Client: My target is a DUF2384 domain-containing protein from Gammaproteobacteria, and my binder is a nanobody.

Target sequence: MKRVEKTEHKNISLNFPKLEKCCEELLNEDEKAYLFPILVDWTGSDVNAALWLKSETISAFGGQTGLEVCRSHNSENFVHYIQHIEIGGFA

Starting design: EVQLVESGGRLVRTGGSLRLSCAASGYTGSLLNVGWFRQAPGKEREVVAAIRIPNSSIWYADSVKGRFTISRDNAKNTVYLQMNSLKPEDTAVYYCARPEDIGVTGLGPEDYDYWGQGTQVTVSS

Computed backbone of the complex, before any changes:
């Protein structure tokens, strides 16, 4: 029999439960789809990525953690910060 | 607040190998971006190797290329410096360091904010 349709818009939250729990309503689906894979690639796991968001202070945001930045309705600037890091390289 | 701890420094013969470890003491952020520096007596602290996100980009000083290998183990939140074919000129106190802001791309000591106490490496003839 038919089951209730799962929300499957390639929604990354099903693959990253710790990040999803950490970020719940703080990020929209496009932001999650962008950020979560990157943070997991950086840190090696969903658990480590969530820990980074909760605990790493970022001087570019006045010493807030990534999670605190998103709670301040500033997730767009957080995404831009991550985009800048993803350019990479050494000076 | 953030405390880094190096370990593994000791006396070895020329041509020998040694692995240094850099770990965080207590709670600290991830060791995503780490530089290994060294300081010989009477010399300035110099970067020898660095690793950063994204894609685990790696940089080596010319004096150590082909002999030293930096690596990161995310599961252990630990960064290593494998040192092979050691020479007397490699004798120094070795420090690991990380920037506060992972977006920083510089390789000078001034670009790094958290430092360990250092571990002595001595290479005898």
């Amino acid at each position: 029999m038919k089951r209730v349709e799962k929300t499957e818009h390639k929604n990354i939250s099903l693959n990253f439960p710790k990040l999803e729990k950490c970020c719940e309503e703080l990020l929209n689906e496009d932001e999650k789809a962008y950020l979560f894979p990157i943070l997991v690639d950086w840190t090696g796991s969903d658990v480590n990525a969530a820990l980074w968001l909760k605990s790493e202070t970022i001087s570019a945001f006045g010493g807030q953690t990534g999670l605190e930045v998103c709670r301040s309705h500033n997730s767009e600037n957080f995404v831009h910060y991550i985009q800048h890091i993803e350019i990479g390289g050494f000076a | 607040e953030v405390q880094l701890v190096e370990s593994g420094g000791r006396l070895v013969r020329t041509g020998g190998s040694l692995r240094l470890s850099c770990a965080a003491s207590g709670y600290t952020g991830s060791l995503l971006n780490v530089g290994w520096f060294r300081q010989a007596p009477g010399k300035e602290r110099e970067v020898v190797a660095a690793i950063r996100i994204p894609n685990s980009s790696i940089w080596y000083a010319d004096s150590v290329k082909g002999r030293f290998t930096i690596s990161r183990d995310n599961a252990k939140n630990t960064v290593y410096l494998q040192m092979n074919s050691l020479k007397p000129e490699d004798t120094a106190v070795y420090y690991c360091a990380r920037p506060e802001d992972i977006g920083v791309t510089g390789l000078g000591p001034e670009d790094y904010d958290y430092w360990g106490q250092g571990t002595q490496v001595t290479v005898s003839s």

How does the nanobody sit?

Consultant: All the structures and binding effects here come from computation, not experiment. Numbering is sequential along each chain, with no antibody scheme.

The binder's L32, I53 and I102, from CDR1, CDR2 and CDR3 respectively, gather around target W42. Its A50, R52, W59, T105 and L107 surround target F90, in the C-terminal loop. Binder R98 forms a salt bridge with target E56, binder D101 hydrogen-bonds to target Y81, and binder Y27 rests against target L51 and S55.

Client: What does the candidate I53L/D101K do?

Consultant: It scores far below the starting design, with no reliable binding pose. Binder I53 originally meets target W42 and I85, and leucine changes that shape, while lysine reverses the charge of the residue bonded to target Y81. Either mutation could be responsible.

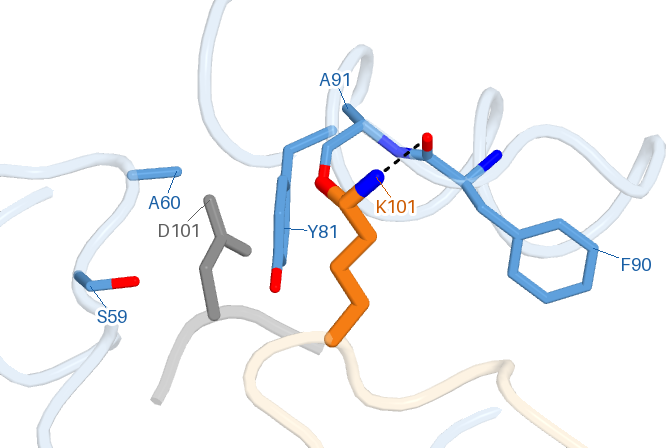
D101K is shown near target S59, Y81 and F90, with the old side chain gray, the new one orange and target residues blue. The close-ups each come from a single predicted structure, whose polar contacts are dashed; the text counts only contacts that most of the models share.

Client: And S30N/I53F?

Consultant: Computed binding goes down sharply. Binder S30 only grazes target W52 and E56, whereas I53 sits against target W42 and I85, where a phenyl ring may be too bulky. The new pose is too uncertain to separate their effects.

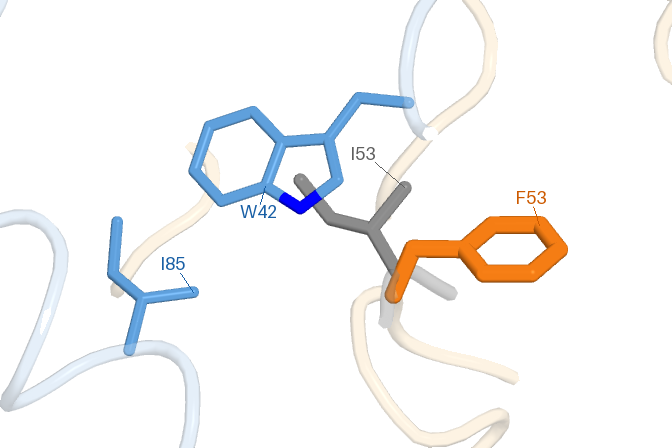
I53F is shown beside target W42 and I85.

Client: What about R98F?

Consultant: It is predicted to be severely damaging, and no dependable pose emerges. Phenylalanine cannot replace the salt bridge to target E56, which suggests that this charge pair helps hold the nanobody in place.

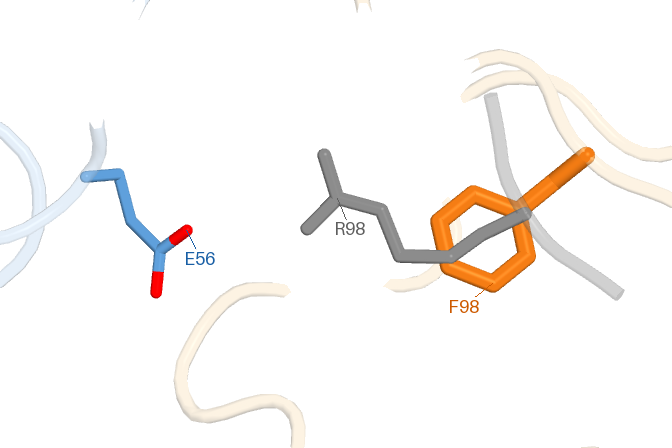
R98F appears next to target E56.

Client: How does R52L fare?

Consultant: It scores far below the start. The arginine lies against target G88 and F90 and hydrogen-bonds to the backbone of target G89. Leucine's side chain cannot make that bond, but without a trustworthy pose the cause of the drop in this design stays open.

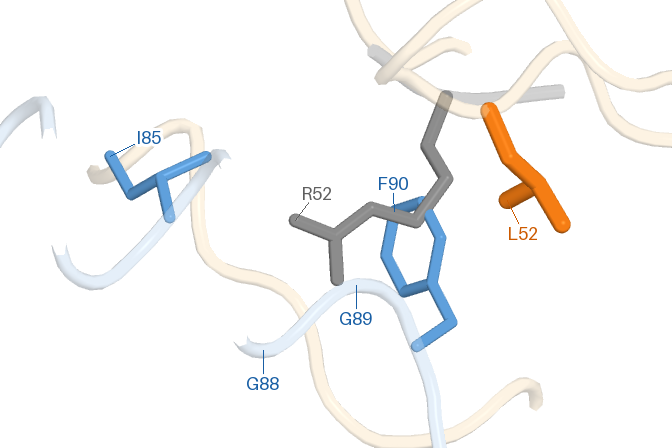
R52L is drawn with target I85, G88, G89 and F90.

Client: And Y27V/I58M?

Consultant: Computed binding goes down. Valine keeps tyrosine's contact with target L51 but not target S55, while binder position 58 only brushes target F90 either way. Binder I53 also loses target I85, so the cost may be spread across the interface.

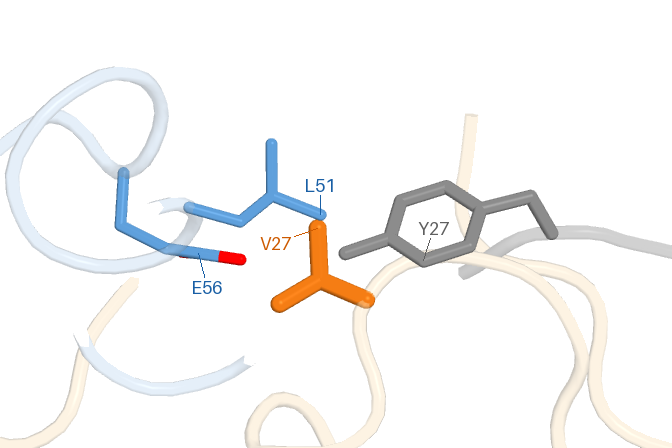
Y27V is shown near target L51 and E56, with the old binder overlaid on the new pose.

Client: What happens with R98K/L107W?

Consultant: This candidate is predicted to be very damaging. Lysine keeps the positive charge yet loses the salt bridge to target E56, perhaps for lack of arginine's reach. Tryptophan gives up leucine's contact with target F90. Both losses could matter.

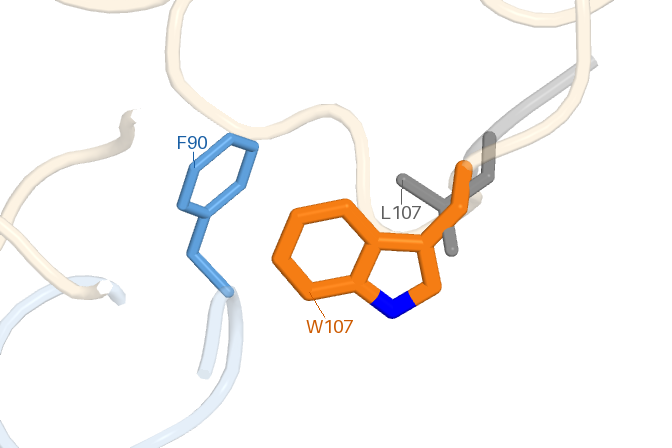
L107W is shown with target F90.

Client: And S56R?

Consultant: It scores above the start and becomes the incumbent. The serine has no stable partner, whereas arginine forms a salt bridge with target D41. Nearby packing shifts too, but the likeliest benefit is a long, positive side chain reaching an acidic group that serine cannot.

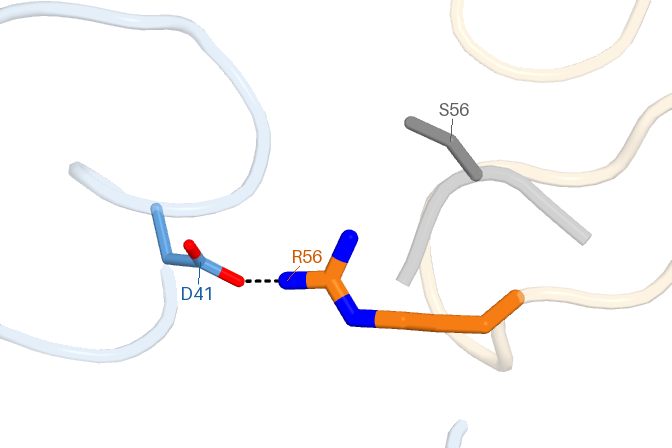
S56R appears beside target D41.

Client: With S56R carried forward, what does L107V do?

Consultant: Computed binding goes down. Valine still touches target F90, though binder R52 loses its packing against target G89. The shorter, beta-branched side chain may fit the aromatic ring less snugly.

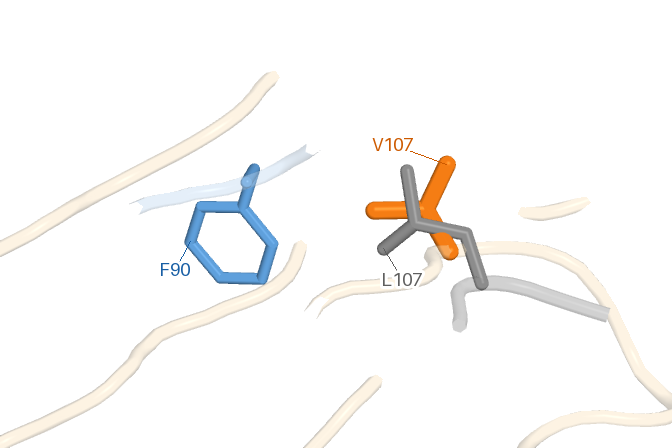
L107V is drawn next to target F90.

Client: And L107W by itself?

Consultant: It scores far below the incumbent. Tryptophan finds no lasting contact, binder A50 also loses target F90, and binder R52 loses its bond to target G89. The large ring probably disturbs the pocket around F90, which leucine seems to suit in size.

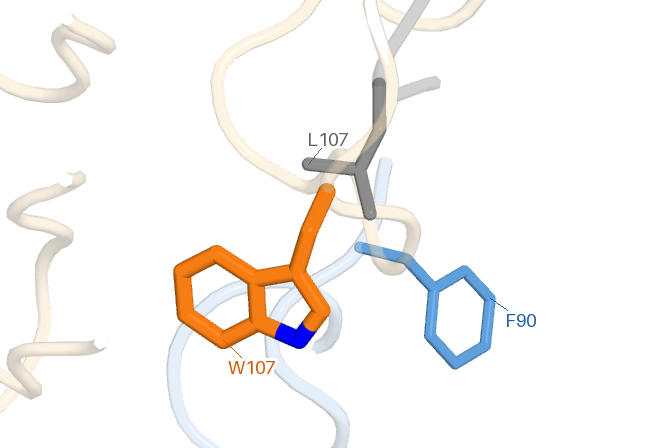
L107W appears alongside target F90.

Client: What about L32I/E100A?

Consultant: That pair is predicted to be damaging. Binder L32 touches target W42 and W52, but isoleucine keeps only W42, and binder I102 loses W52 as well. Binder position 100 is peripheral before and after. Poorer packing against the tryptophan is a plausible cause, though neither mutation is isolated.

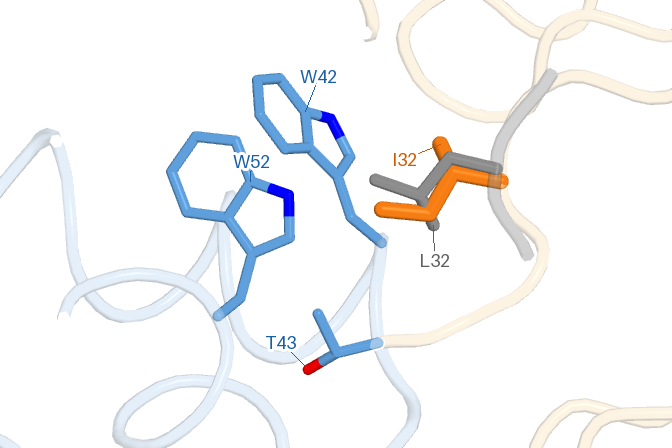
L32I is shown among target W42, T43 and W52.

Client: How does S30F/N55S do?

Consultant: Computed binding goes up, and both mutations join S56R in the incumbent. Where serine merely skims target E56, phenylalanine spreads over target T43, N48, L51, W52 and E56, and its backbone hydrogen-bonds to E56. Binder S55 keeps asparagine's contacts with target E86 and G88, while binder S57 gains a bond to the G88 backbone. The gain could come from the ring's coverage, a better-seated CDR2, or both.

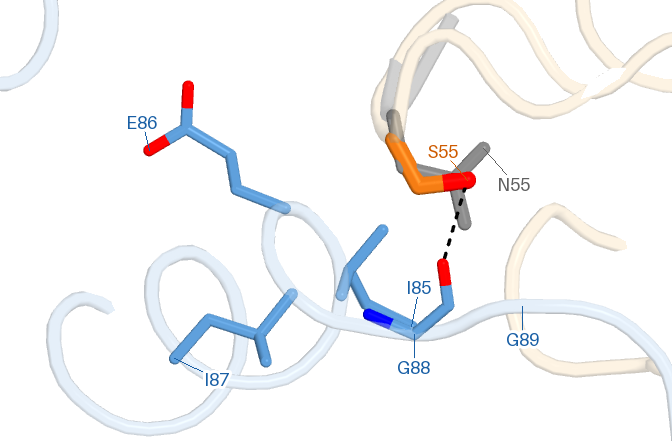
N55S is drawn along the target stretch from I85 to G89.

Client: And I51V/R52K?

Consultant: It is predicted to be tolerated, scoring about level, so the incumbent stays. Lysine preserves arginine's bond to the target G89 backbone and its contact with target F90, apparently serving as a fair substitute. Binder position 51 hardly meets the target in either form.

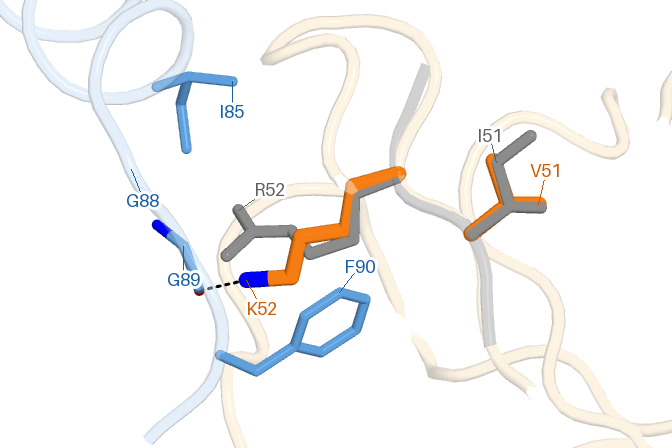
I51V/R52K is shown with target I85, G88, G89 and F90.

Client: What does Y27L/G103Y give?

Consultant: Computed binding goes down steeply. Leucine picks up target L51, and the new tyrosine, replacing a glycine with little contact, hydrogen-bonds to target S59 and leans on target Y81. However, binder L32 and I102 both lose target W52, and I102 loses Y81. The added ring may displace packing that is worth more than its own contacts.

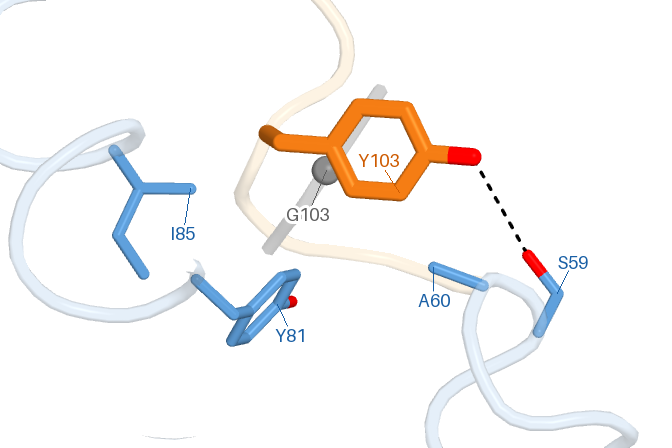
G103Y appears near target S59, A60, Y81 and I85.

Client: And R52S/T105Y?

Consultant: This candidate scores below the incumbent. Serine still meets target F90 but drops the bond to target G89. Tyrosine bonds to the backbone of target I85, yet gives up threonine's backbone-to-backbone bond with target A91. A looser hold on the target's tail may explain the result.

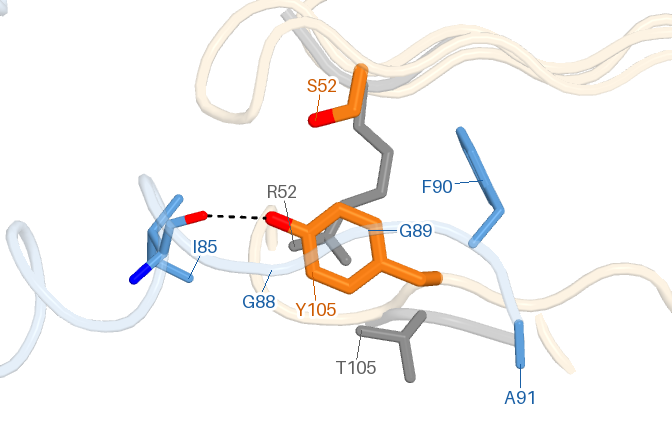
R52S/T105Y is drawn with target I85 and G88 through A91.

Client: What about F30K/S55D?

Consultant: It is predicted to be highly damaging, leaving no credible pose. Lysine puts a charge where phenylalanine covers target L51 and W52, and aspartate brings negative charge close to target E86. Either mismatch is a possible cause.

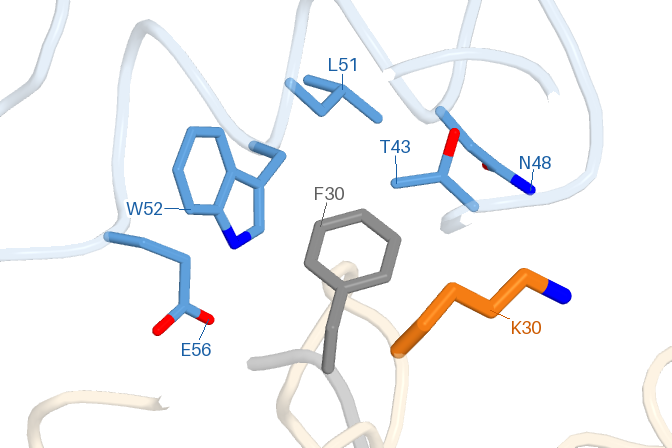
F30K is shown with target T43, N48, L51, W52 and E56.

Client: And F30S/I51M?

Consultant: Computed binding is essentially unchanged, and the incumbent stays. Serine surrenders the ring's broad contacts, but binder Y27 now covers target N48, L51 and W52, while binder position 51 remains marginal. The tyrosine may compensate, or N55S may account for much of the earlier gain. Either way, binder F30 does not look indispensable.

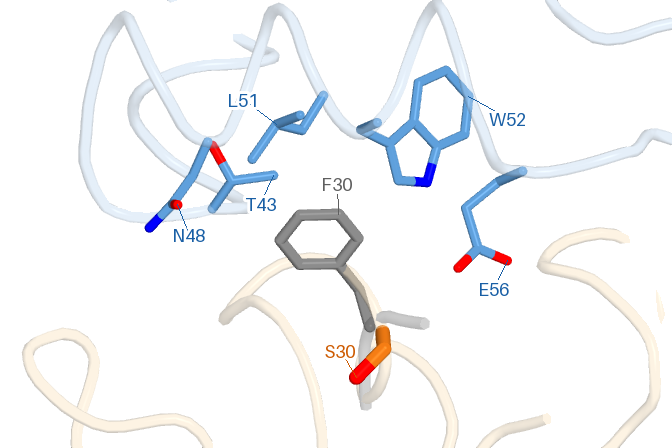
F30S appears beside target T43, N48, L51, W52 and E56.

Client: How does P54R/S57D fare?

Consultant: It scores far below the incumbent. Arginine gains a salt bridge to target E86 and bonds to the nearby backbone, but abandons proline's contacts with target W42 and I85. Aspartate loses serine's bond to target G88, and binder L32 loses target W52. The new polar contacts apparently cannot repay these losses, and proline's rigidity may matter too.

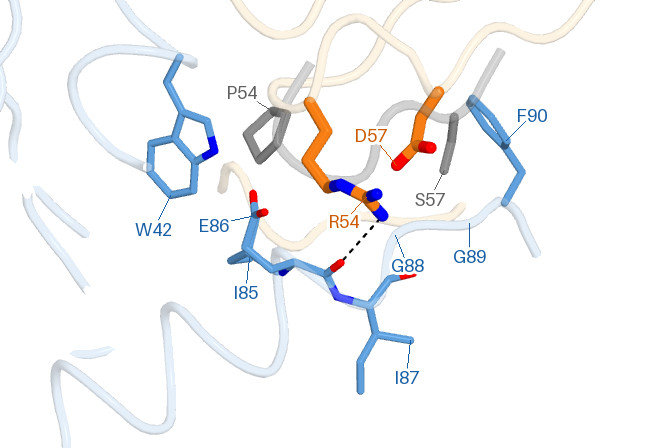
P54R/S57D is drawn with target W42 and I85 through F90.

Client: What does I58T do?

Consultant: It is predicted to be tolerated, with no real change, and is not carried forward. Both side chains only graze target F90, so this position seems to contribute little directly.

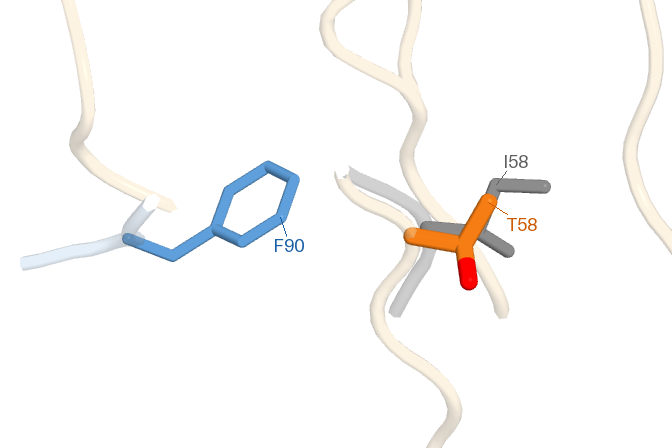
I58T is shown near target F90.

Client: And R52L/I58T?

Consultant: The pair is predicted to be advantageous and becomes the incumbent. Leucine lies against target G89 and F90. Arginine's bond to the G89 backbone disappears, but binder T105 gains bonds to the backbones of target G89 and A91, and binder I53 regains target W42. Since I58T alone is neutral, R52L probably drives the gain, possibly with its help. The same R52L is very damaging in the starting design, so its predicted effect depends on the surrounding sequence.

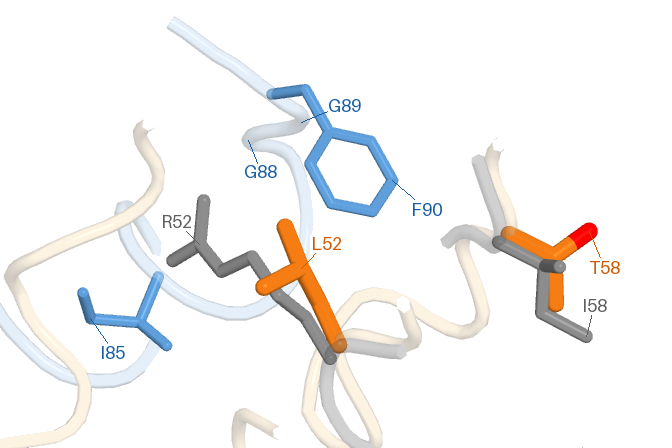
R52L/I58T appears with target I85, G88, G89 and F90.

Client: Which design comes out best overall?

Consultant: That one, S30F/R52L/N55S/S56R/I58T. It scores far above the start, and its interface is predicted with confidence.

Final design: EVQLVESGGRLVRTGGSLRLSCAASGYTGFLLNVGWFRQAPGKEREVVAAILIPSRSTWYADSVKGRFTISRDNAKNTVYLQMNSLKPEDTAVYYCARPEDIGVTGLGPEDYDYWGQGTQVTVSS

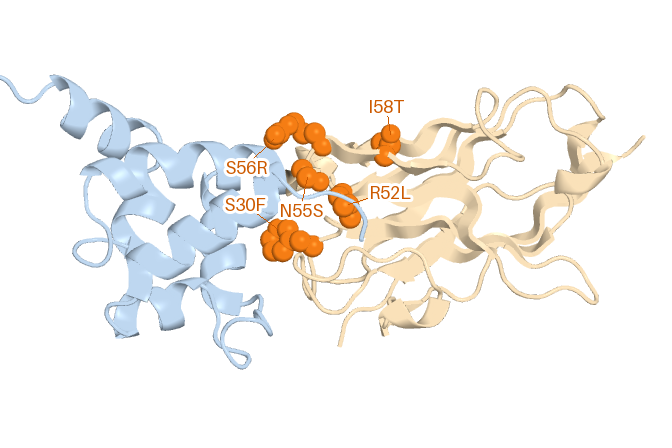
The whole final complex shows the target in pale blue and the binder in pale orange, with side chains that differ from the start as orange spheres.

Client: So what does this target want from a binder?

Consultant: The predictions favor closely fitted nonpolar side chains at two patches. Around target W42, W52 and I85, these are binder L32, I53, P54 and I102, with an aromatic ring from position 30 or 27 covering target L51. Around target F90, they are binder A50, W59 and L107, where leucine outscores both valine and tryptophan. Binder position 52 accepts arginine or lysine, and favors leucine only in the later sequence context.

Among polar contacts, the predictions favor keeping binder R98 opposite target E56 and D101 near target S59, with small hydroxyl-bearing residues at binder positions 55 and 105 along the backbone of the target's tail. Arginine at binder position 56 is favored too, although its salt bridge to target D41 is not among the final design's contacts.

They disfavor candidates that add bulky rings at binder positions 53, 98, 103, 105 or 107, reverse the charge at 101, or put acids at 55 or 57, though most of those mutations come paired with another. Above all, they argue against adding new contacts at the expense of existing packing around the target's aromatic residues.